# Antibody Fv variants against Rheinheimera FliT

The target is the flagellar protein FliT from an unclassified Rheinheimera.

Target sequence: MLADQQQLQQQICQFEALLAAEQYDEACKACVEIQQHLMLFQRQGNTADVADDIRALKSFFDVKIEELKKKLHQIQITVASLDQFRSNKVSEAYQKNIF

Starting Fv, numbered sequentially along each chain: VH: EVQLQQSGPELVQPGASVKISCKTSGYIFILFRMHWVKQSHGKSLEWIGGIFPLSGKTSYKQSFKDKATLTVDKSSSTAYMELNSLTSEDSAVYYCATYNFQYWGQGTLVTVSA VL: DILLTQSPAILSVSPGERVSFSCRASQSVDIYLHWFQQRINGSPRLLIEYTSNLKSGIPSRFSGSGSGTDFTLTINSVESEDIADYYCQQSGESPRTFGSGTKLEIK

Predicted starting complex, target first:
Amino acid sequence: MLADQQQLQQQICQFEALLAAEQYDEACKACVEIQQHLMLFQRQGNTADVADDIRALKSFFDVKIEELKKKLHQIQITVASLDQFRSNKVSEAYQKNIF
Amino acid sequence: EVQLQQSGPELVQPGASVKISCKTSGYIFILFRMHWVKQSHGKSLEWIGGIFPLSGKTSYKQSFKDKATLTVDKSSSTAYMELNSLTSEDSAVYYCATYNFQYWGQGTLVTVSA
Amino acid sequence: DILLTQSPAILSVSPGERVSFSCRASQSVDIYLHWFQQRINGSPRLLIEYTSNLKSGIPSRFSGSGSGTDFTLTINSVESEDIADYYCQQSGESPRTFGSGTKLEIK
């Protein structure tokens, strides 16, 4: 394990901060980057338990990515609904103020 | 800052069991294998085994497979080692260590007296 | 299991001298050799990982070298705070093993 362990922990802290700030698109990108970093560790690993540990971590982040995709999808549905309401209110205001 | 706080010293009789705790803070517990190390008085360090908190998977040095049991509690970020069927040869200081041995607990003295 | 033999068992030197600790493995461990310091009543402290990578916060007077079966820890100019036991550890094969240790004494 090289200096990359500290960098990996920093990446995960950033991921957690993005979740807390509800920046889910950026959190998903952070998960993908963490998984790519774990692939490099796996190729540098020399023992069977290191490989197993990295595999478990990759599976953990696979689940997190799927959870975030579902969350983003729900947000997109909500935003589309709000945009429809805003568009209708602008159209209504315009019609009332034609003169 | 990272801290590994081990439970206090144990004085026990032969044949008893002891469970040592290692409570952690300041790093992400599930990301790093927790290792346990034995140091008998005046002797070198001996690796006992390790556990990966995320998966619960363990590995043991063969001589410790029937002596030690490693567990974790993810909700409290605490690792445990149970030593069974204690003899005077088990009298030692026991350490937990993580982050690829960057961080160590303060040690737990186990004394087995006849 | 890989046996790590450290020599000598005791080093006695004067302040300011250069000192070297030897660790020999019973078979190749490639670069997977690490060095620890343990002061009296203290926990081990990781000094160097992967043969030569000095850990953050460790004084630059410490260095490591070697490969395969022969490894050396060097203190460029010994200070009184360096009084301790020094251990090598290999992670090239399971189980991880430690050397027998070398005690550093300062005259």

All structures and binding outcomes described here are computed predictions, and none comes from an experiment.

## Heavy-chain contacts with target D49 to F60

The first mutant, heavy-chain R33E, is strongly disfavored by the calculation. In the starting design, this CDR-H1 arginine lies against target D49 and forms salt bridges with D49 and D53. The mutant has no reliable pose, but glutamate would plausibly replace that attraction with repulsion between like charges.

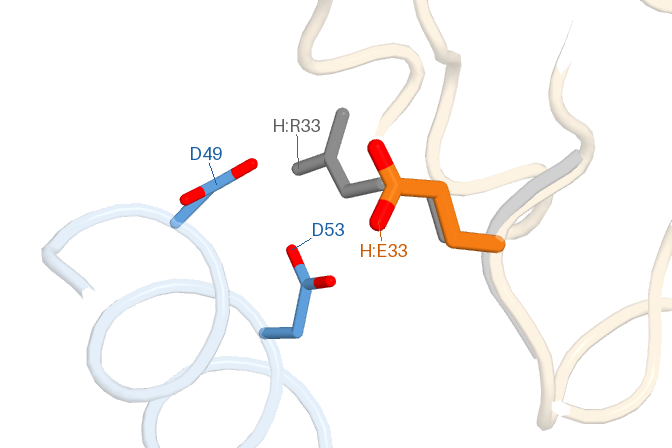
Heavy-chain R33E is overlaid on the earlier pose near target D49 and D53, with the old side chain gray, the new one orange and target residues blue. Only one of the repeated predictions is pictured each time, with dashes for its possible hydrogen bonds; the discussion ignores those that don't recur across predictions.

Heavy-chain F52I is predicted to weaken binding relative to the starting design, which remains the incumbent. F52, in CDR-H2, rests on target D53, A56 and L57 along a helix. Isoleucine is also hydrophobic, yet the complex cannot be placed with confidence, suggesting that the ring's size or flat shape matters.

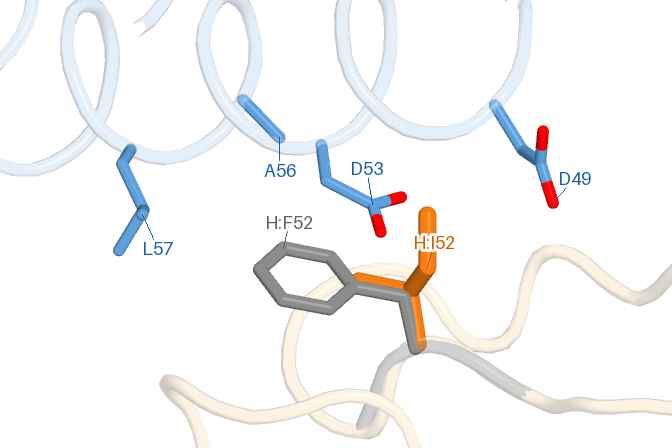
Heavy-chain F52I is overlaid on the earlier pose beside target D49, D53, A56 and L57.

With heavy-chain F52T, the modelled interface deteriorates. Threonine is small and partly polar, so it probably covers less of target A56 and L57 than the ring does. Its actual contacts are uncertain.

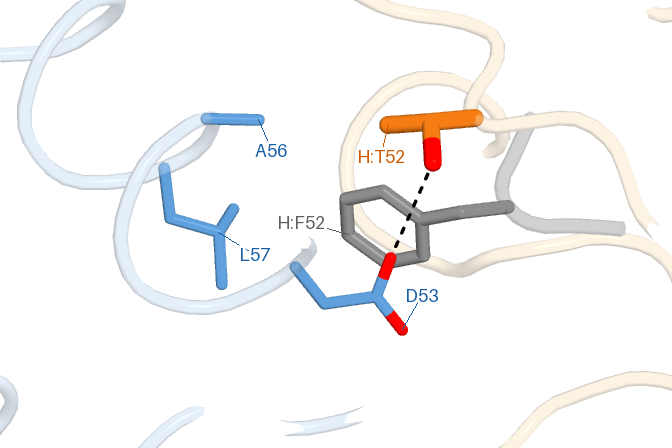
Heavy-chain F52T is shown with target D53, A56 and L57.

Heavy-chain F52N gives a predicted loss, again without a dependable pose. An amide could in principle hydrogen-bond to target D53, but it is a poor partner for A56 and L57. The common thread at this position appears to be removal of the aromatic surface.

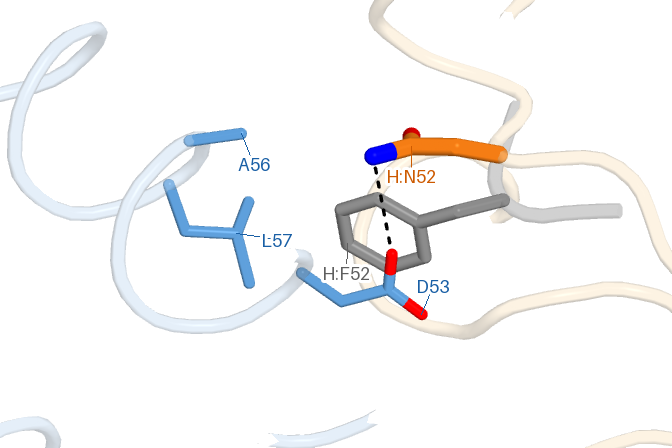
Heavy-chain F52N is shown beside target D53, A56 and L57.

Heavy-chain L54R is predicted to weaken binding greatly. This CDR-H2 leucine sits against a nonpolar patch formed by target A56, L57 and F60. The arginine's placement is unresolved, but burying a charge there would probably be costly.

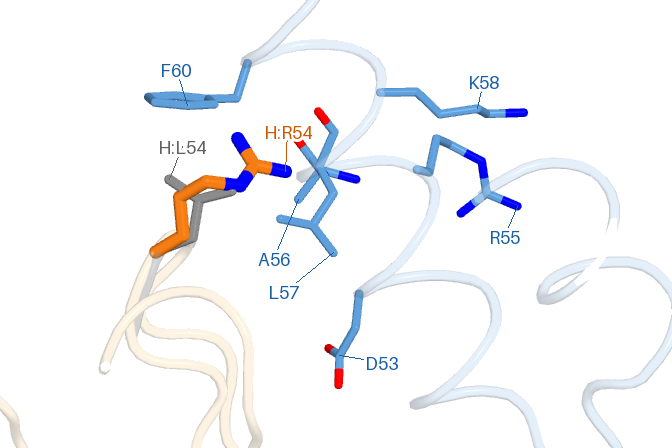
Heavy-chain L54R is overlaid on the earlier pose near target D53, R55, A56, L57, K58 and F60.

The calculation disfavors heavy-chain L54E, though less severely. No trustworthy pose emerges. Since charges of both signs fare poorly, the patch around target L57 seems to need a nonpolar partner.

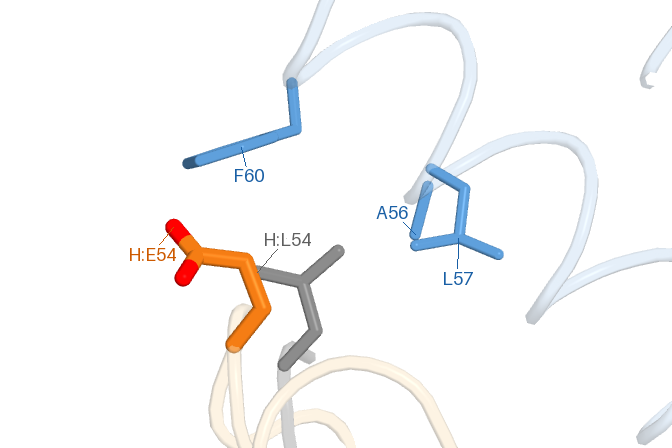
Heavy-chain L54E is shown with target A56, L57 and F60.

The double mutant heavy-chain L54F/S59D yields a predicted loss, with its binding geometry left uncertain. Phenylalanine keeps position 54 hydrophobic but adds bulk, while aspartate replaces a CDR-H2 serine that only grazes target D49. This mutant cannot separate the two effects.

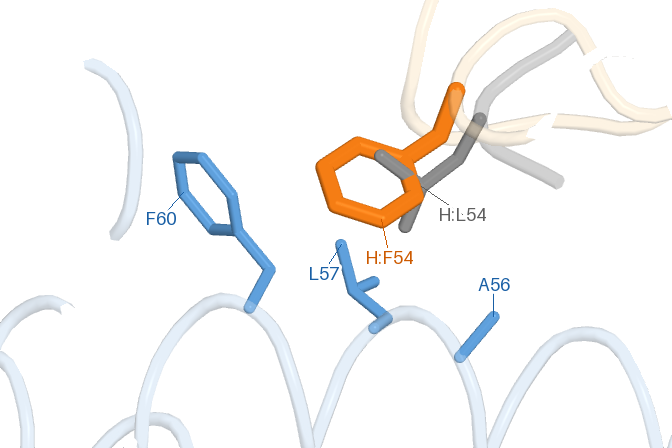
The heavy-chain L54F edit is shown against target A56, L57 and F60.

Heavy-chain S59D alone makes the modelled interface deteriorate. There is no reliable pose, but repulsion from target D49 is a reasonable inference, even though the serine contributes little contact. This edit could account for the preceding loss, leaving the effect of L54F unknown. The starting design is still the incumbent.

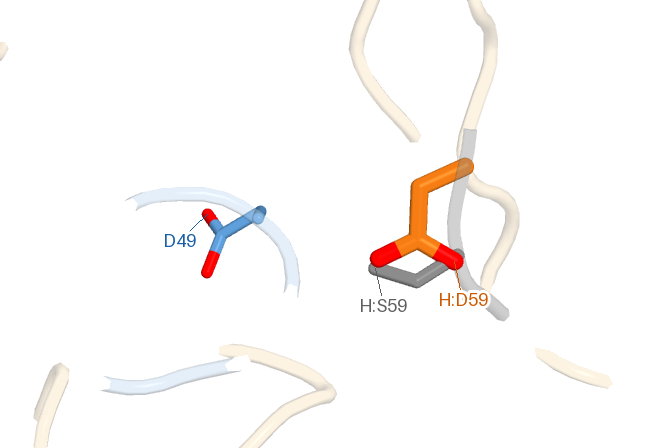
Heavy-chain S59D is shown near target D49.

## Heavy-chain and light-chain CDR1 and CDR2 loops

Heavy-chain L31F with light-chain K55A produces a large predicted gain, and both edits pass into the new incumbent. In CDR-H1, L31 contacts target I12 and L57, and F31 keeps these while reaching F60. Nearby, heavy-chain F32 gains contact with target L8, and heavy-chain I30 loses contact with target F60. Light-chain position 55, in CDR-L2, has no persistent target contact as lysine or alanine. Fuller hydrophobic packing by the ring is a plausible explanation, but neither edit is tested alone.

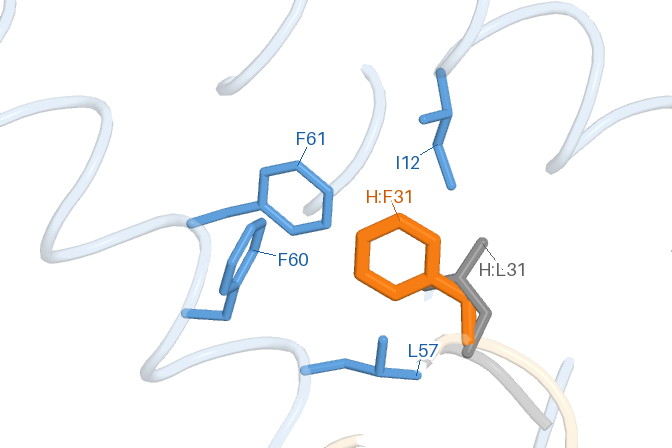
Heavy-chain L31F is shown among target I12, L57, F60 and F61.

Heavy-chain R33N with light-chain I31W is strongly disfavored against this incumbent and has no settled pose. R33 here contacts target D49 and forms a salt bridge with D53, which a short, neutral asparagine cannot reproduce. Light-chain I31, in CDR-L1, has no consistent target contact beforehand. Losing the positive charge may be responsible, although the bulky tryptophan could contribute.

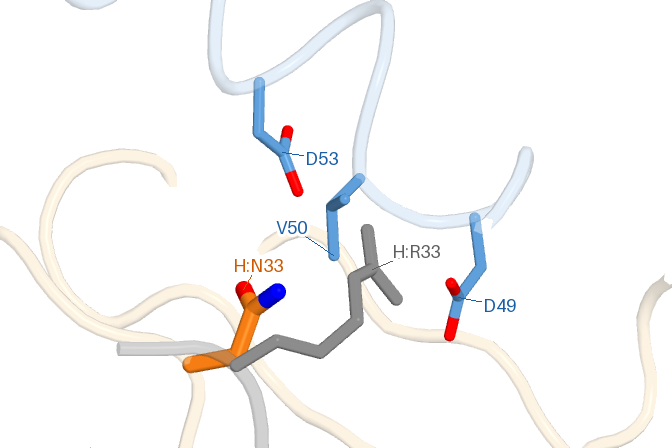
Heavy-chain R33N is shown near target D49, V50 and D53.

For heavy-chain F52N with light-chain N53F, the predicted loss is large. The first edit removes the ring from target D53, A56 and L57, and the second adds one at a CDR-L2 position without lasting target contact. The complex is too uncertain to show what either new side chain does.

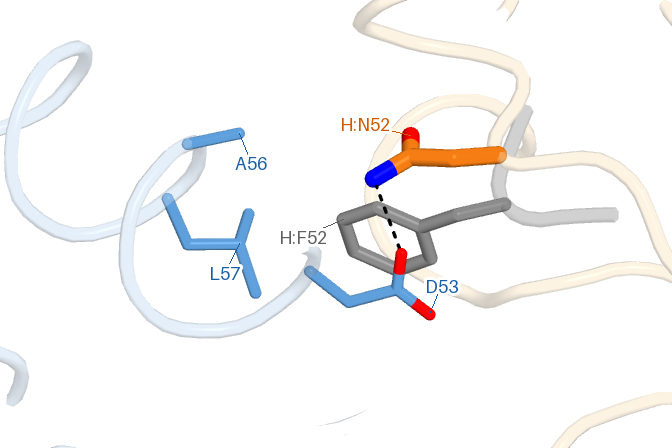
The heavy-chain F52N edit is shown with target D53, A56 and L57.

## CDR-H3 and the surrounding loops

Heavy-chain Y99T leaves predicted binding about the same and is not retained. The CDR-H3 tyrosine lies against target Q5 and Q6 and hydrogen-bonds to their backbone, whereas threonine meets target F41 in a shifted pose. Heavy-chain F31 and F32 gain contact with target L38, and the F31 backbone hydrogen-bonds to target Q42. Meanwhile, heavy-chain I28 loses its packing and backbone hydrogen bond with target Q9, and light-chain Y32 leaves target N46. These exchanges may offset one another, so the result does not show that threonine suits the original pose.

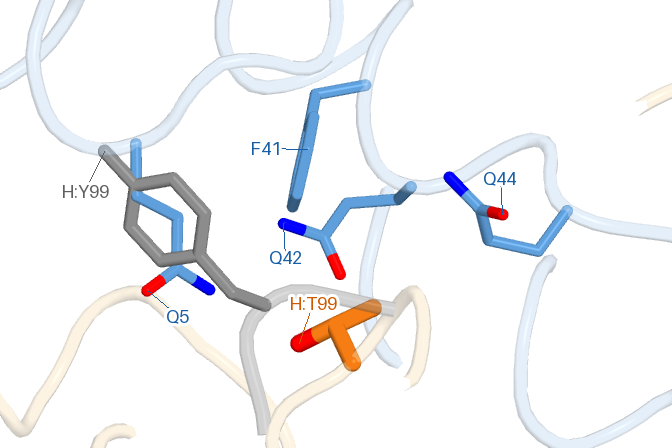
Heavy-chain Y99T is shown with target Q5, F41, Q42 and Q44, with the old binder overlaid on the new pose.

Heavy-chain F52N, now alone on this incumbent, is predicted to weaken binding sharply. The pose is again indeterminate, and the likely cause is lost packing against target D53, A56 and L57. This edit therefore suffices for a large loss without light-chain N53F.

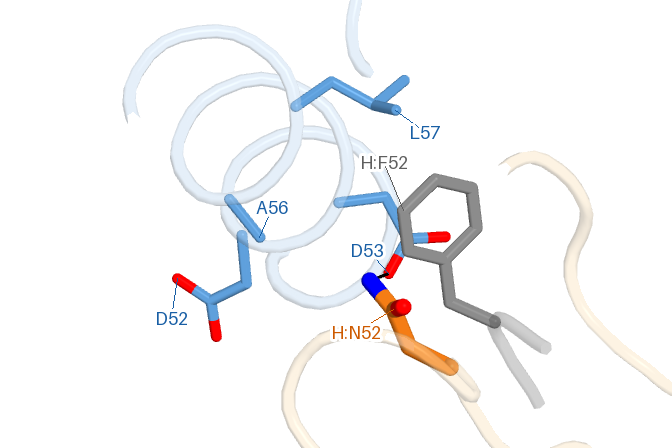
Heavy-chain F52N is shown near target D52, D53, A56 and L57.

With light-chain Y50I, the modelled interface improves, and this mutant becomes the incumbent. The CDR-L2 tyrosine, which touches target L2 in the starting design, lies against Q44 before this edit. Isoleucine contacts target R43 instead, and heavy-chain S59 settles against target D49. A compact aliphatic side chain may let the Fv seat better, though the contacts do not establish why.

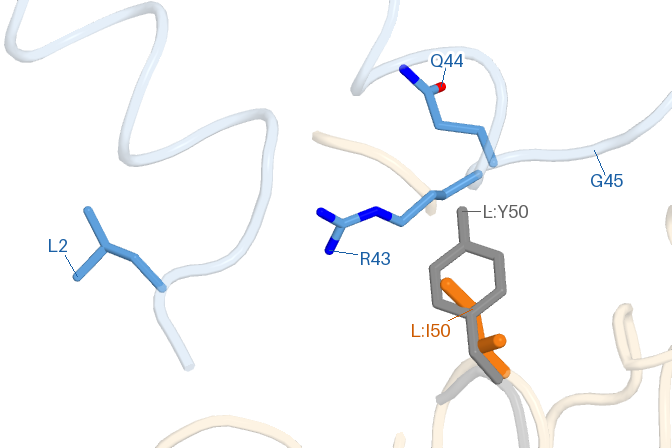
Light-chain Y50I is shown with target L2, R43, Q44 and G45.

Heavy-chain R33V/F52Y brings a large predicted loss and no credible pose. Valine cannot maintain the salt bridge to target D53, and tyrosine adds a hydroxyl to the ring lying on target D53, A56 and L57. The result fits a need for positive charge at position 33, but does not reveal whether tyrosine alone is tolerated at 52.

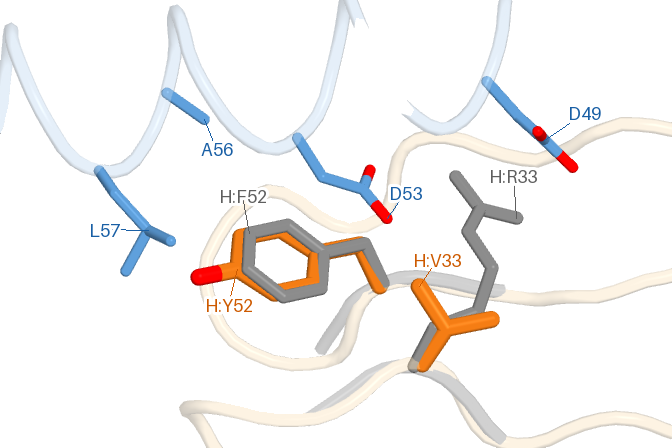
Heavy-chain R33V/F52Y is overlaid on the earlier pose beside target D49, D53, A56 and L57.

Heavy-chain Y99W is predicted to strengthen binding and is carried forward. In the incumbent, Y99 rests on target Q5 and Q6, no longer with its earlier hydrogen bonds. Tryptophan keeps that packing and extends it to target L2 and Q9. The broader ring probably covers more of this helix, since glutamine side chains offer packing surface as well as polar tips.

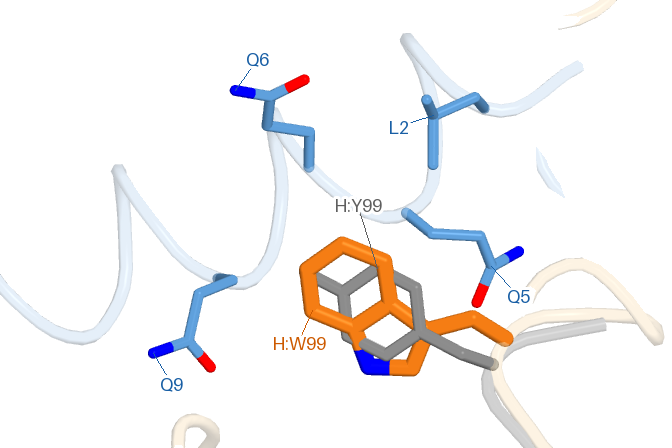
Heavy-chain Y99W is shown against target L2, Q5, Q6 and Q9.

## The interface as a whole

The best design carries heavy-chain L31F/Y99W and light-chain Y50I/K55A. It has a confidently modelled interface and a large predicted gain over the start.

Its sequence is: VH: EVQLQQSGPELVQPGASVKISCKTSGYIFIFFRMHWVKQSHGKSLEWIGGIFPLSGKTSYKQSFKDKATLTVDKSSSTAYMELNSLTSEDSAVYYCATWNFQYWGQGTLVTVSA VL: DILLTQSPAILSVSPGERVSFSCRASQSVDIYLHWFQQRINGSPRLLIEITSNLASGIPSRFSGSGSGTDFTLTINSVESEDIADYYCQQSGESPRTFGSGTKLEIK

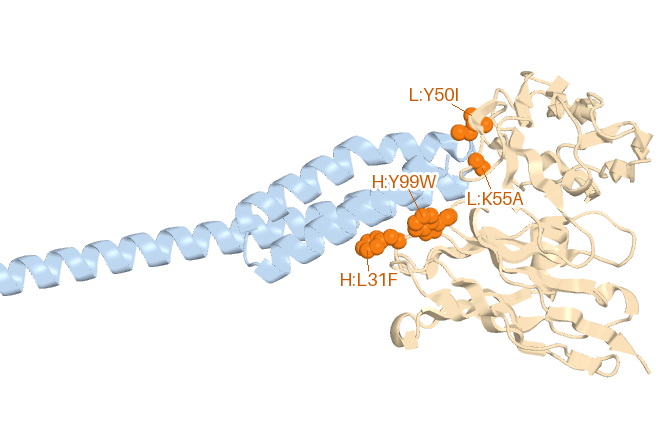
The whole final complex is shown with the target pale blue, the binder pale orange and the side chains that differ from the start as orange spheres.

The predictions favor hydrophobic coverage of the target's helices. Heavy-chain F31 lies on target I12, L57, F60 and F61, although its benefit is not separated from that of light-chain K55A. Heavy-chain F52 and L54 cover the adjoining surface around target A56 and L57, where phenylalanine and leucine remain the preferred choices. Along the target's N-terminal helix, the calculation favors tryptophan at heavy-chain 99, with heavy-chain I28 and F32 adding further packing.

At the acidic patch, the predictions favor arginine at heavy-chain 33, which forms a salt bridge with target D53. A small, neutral polar residue suits heavy-chain 59, where serine hydrogen-bonds to target D49 in the final model. At light-chain 50, near target R43, isoleucine is preferred to tyrosine.

On these predictions, a binder should avoid acidic side chains facing target D49 and D53, charge of either sign at heavy-chain 54, and smaller, nonaromatic replacements for heavy-chain F52.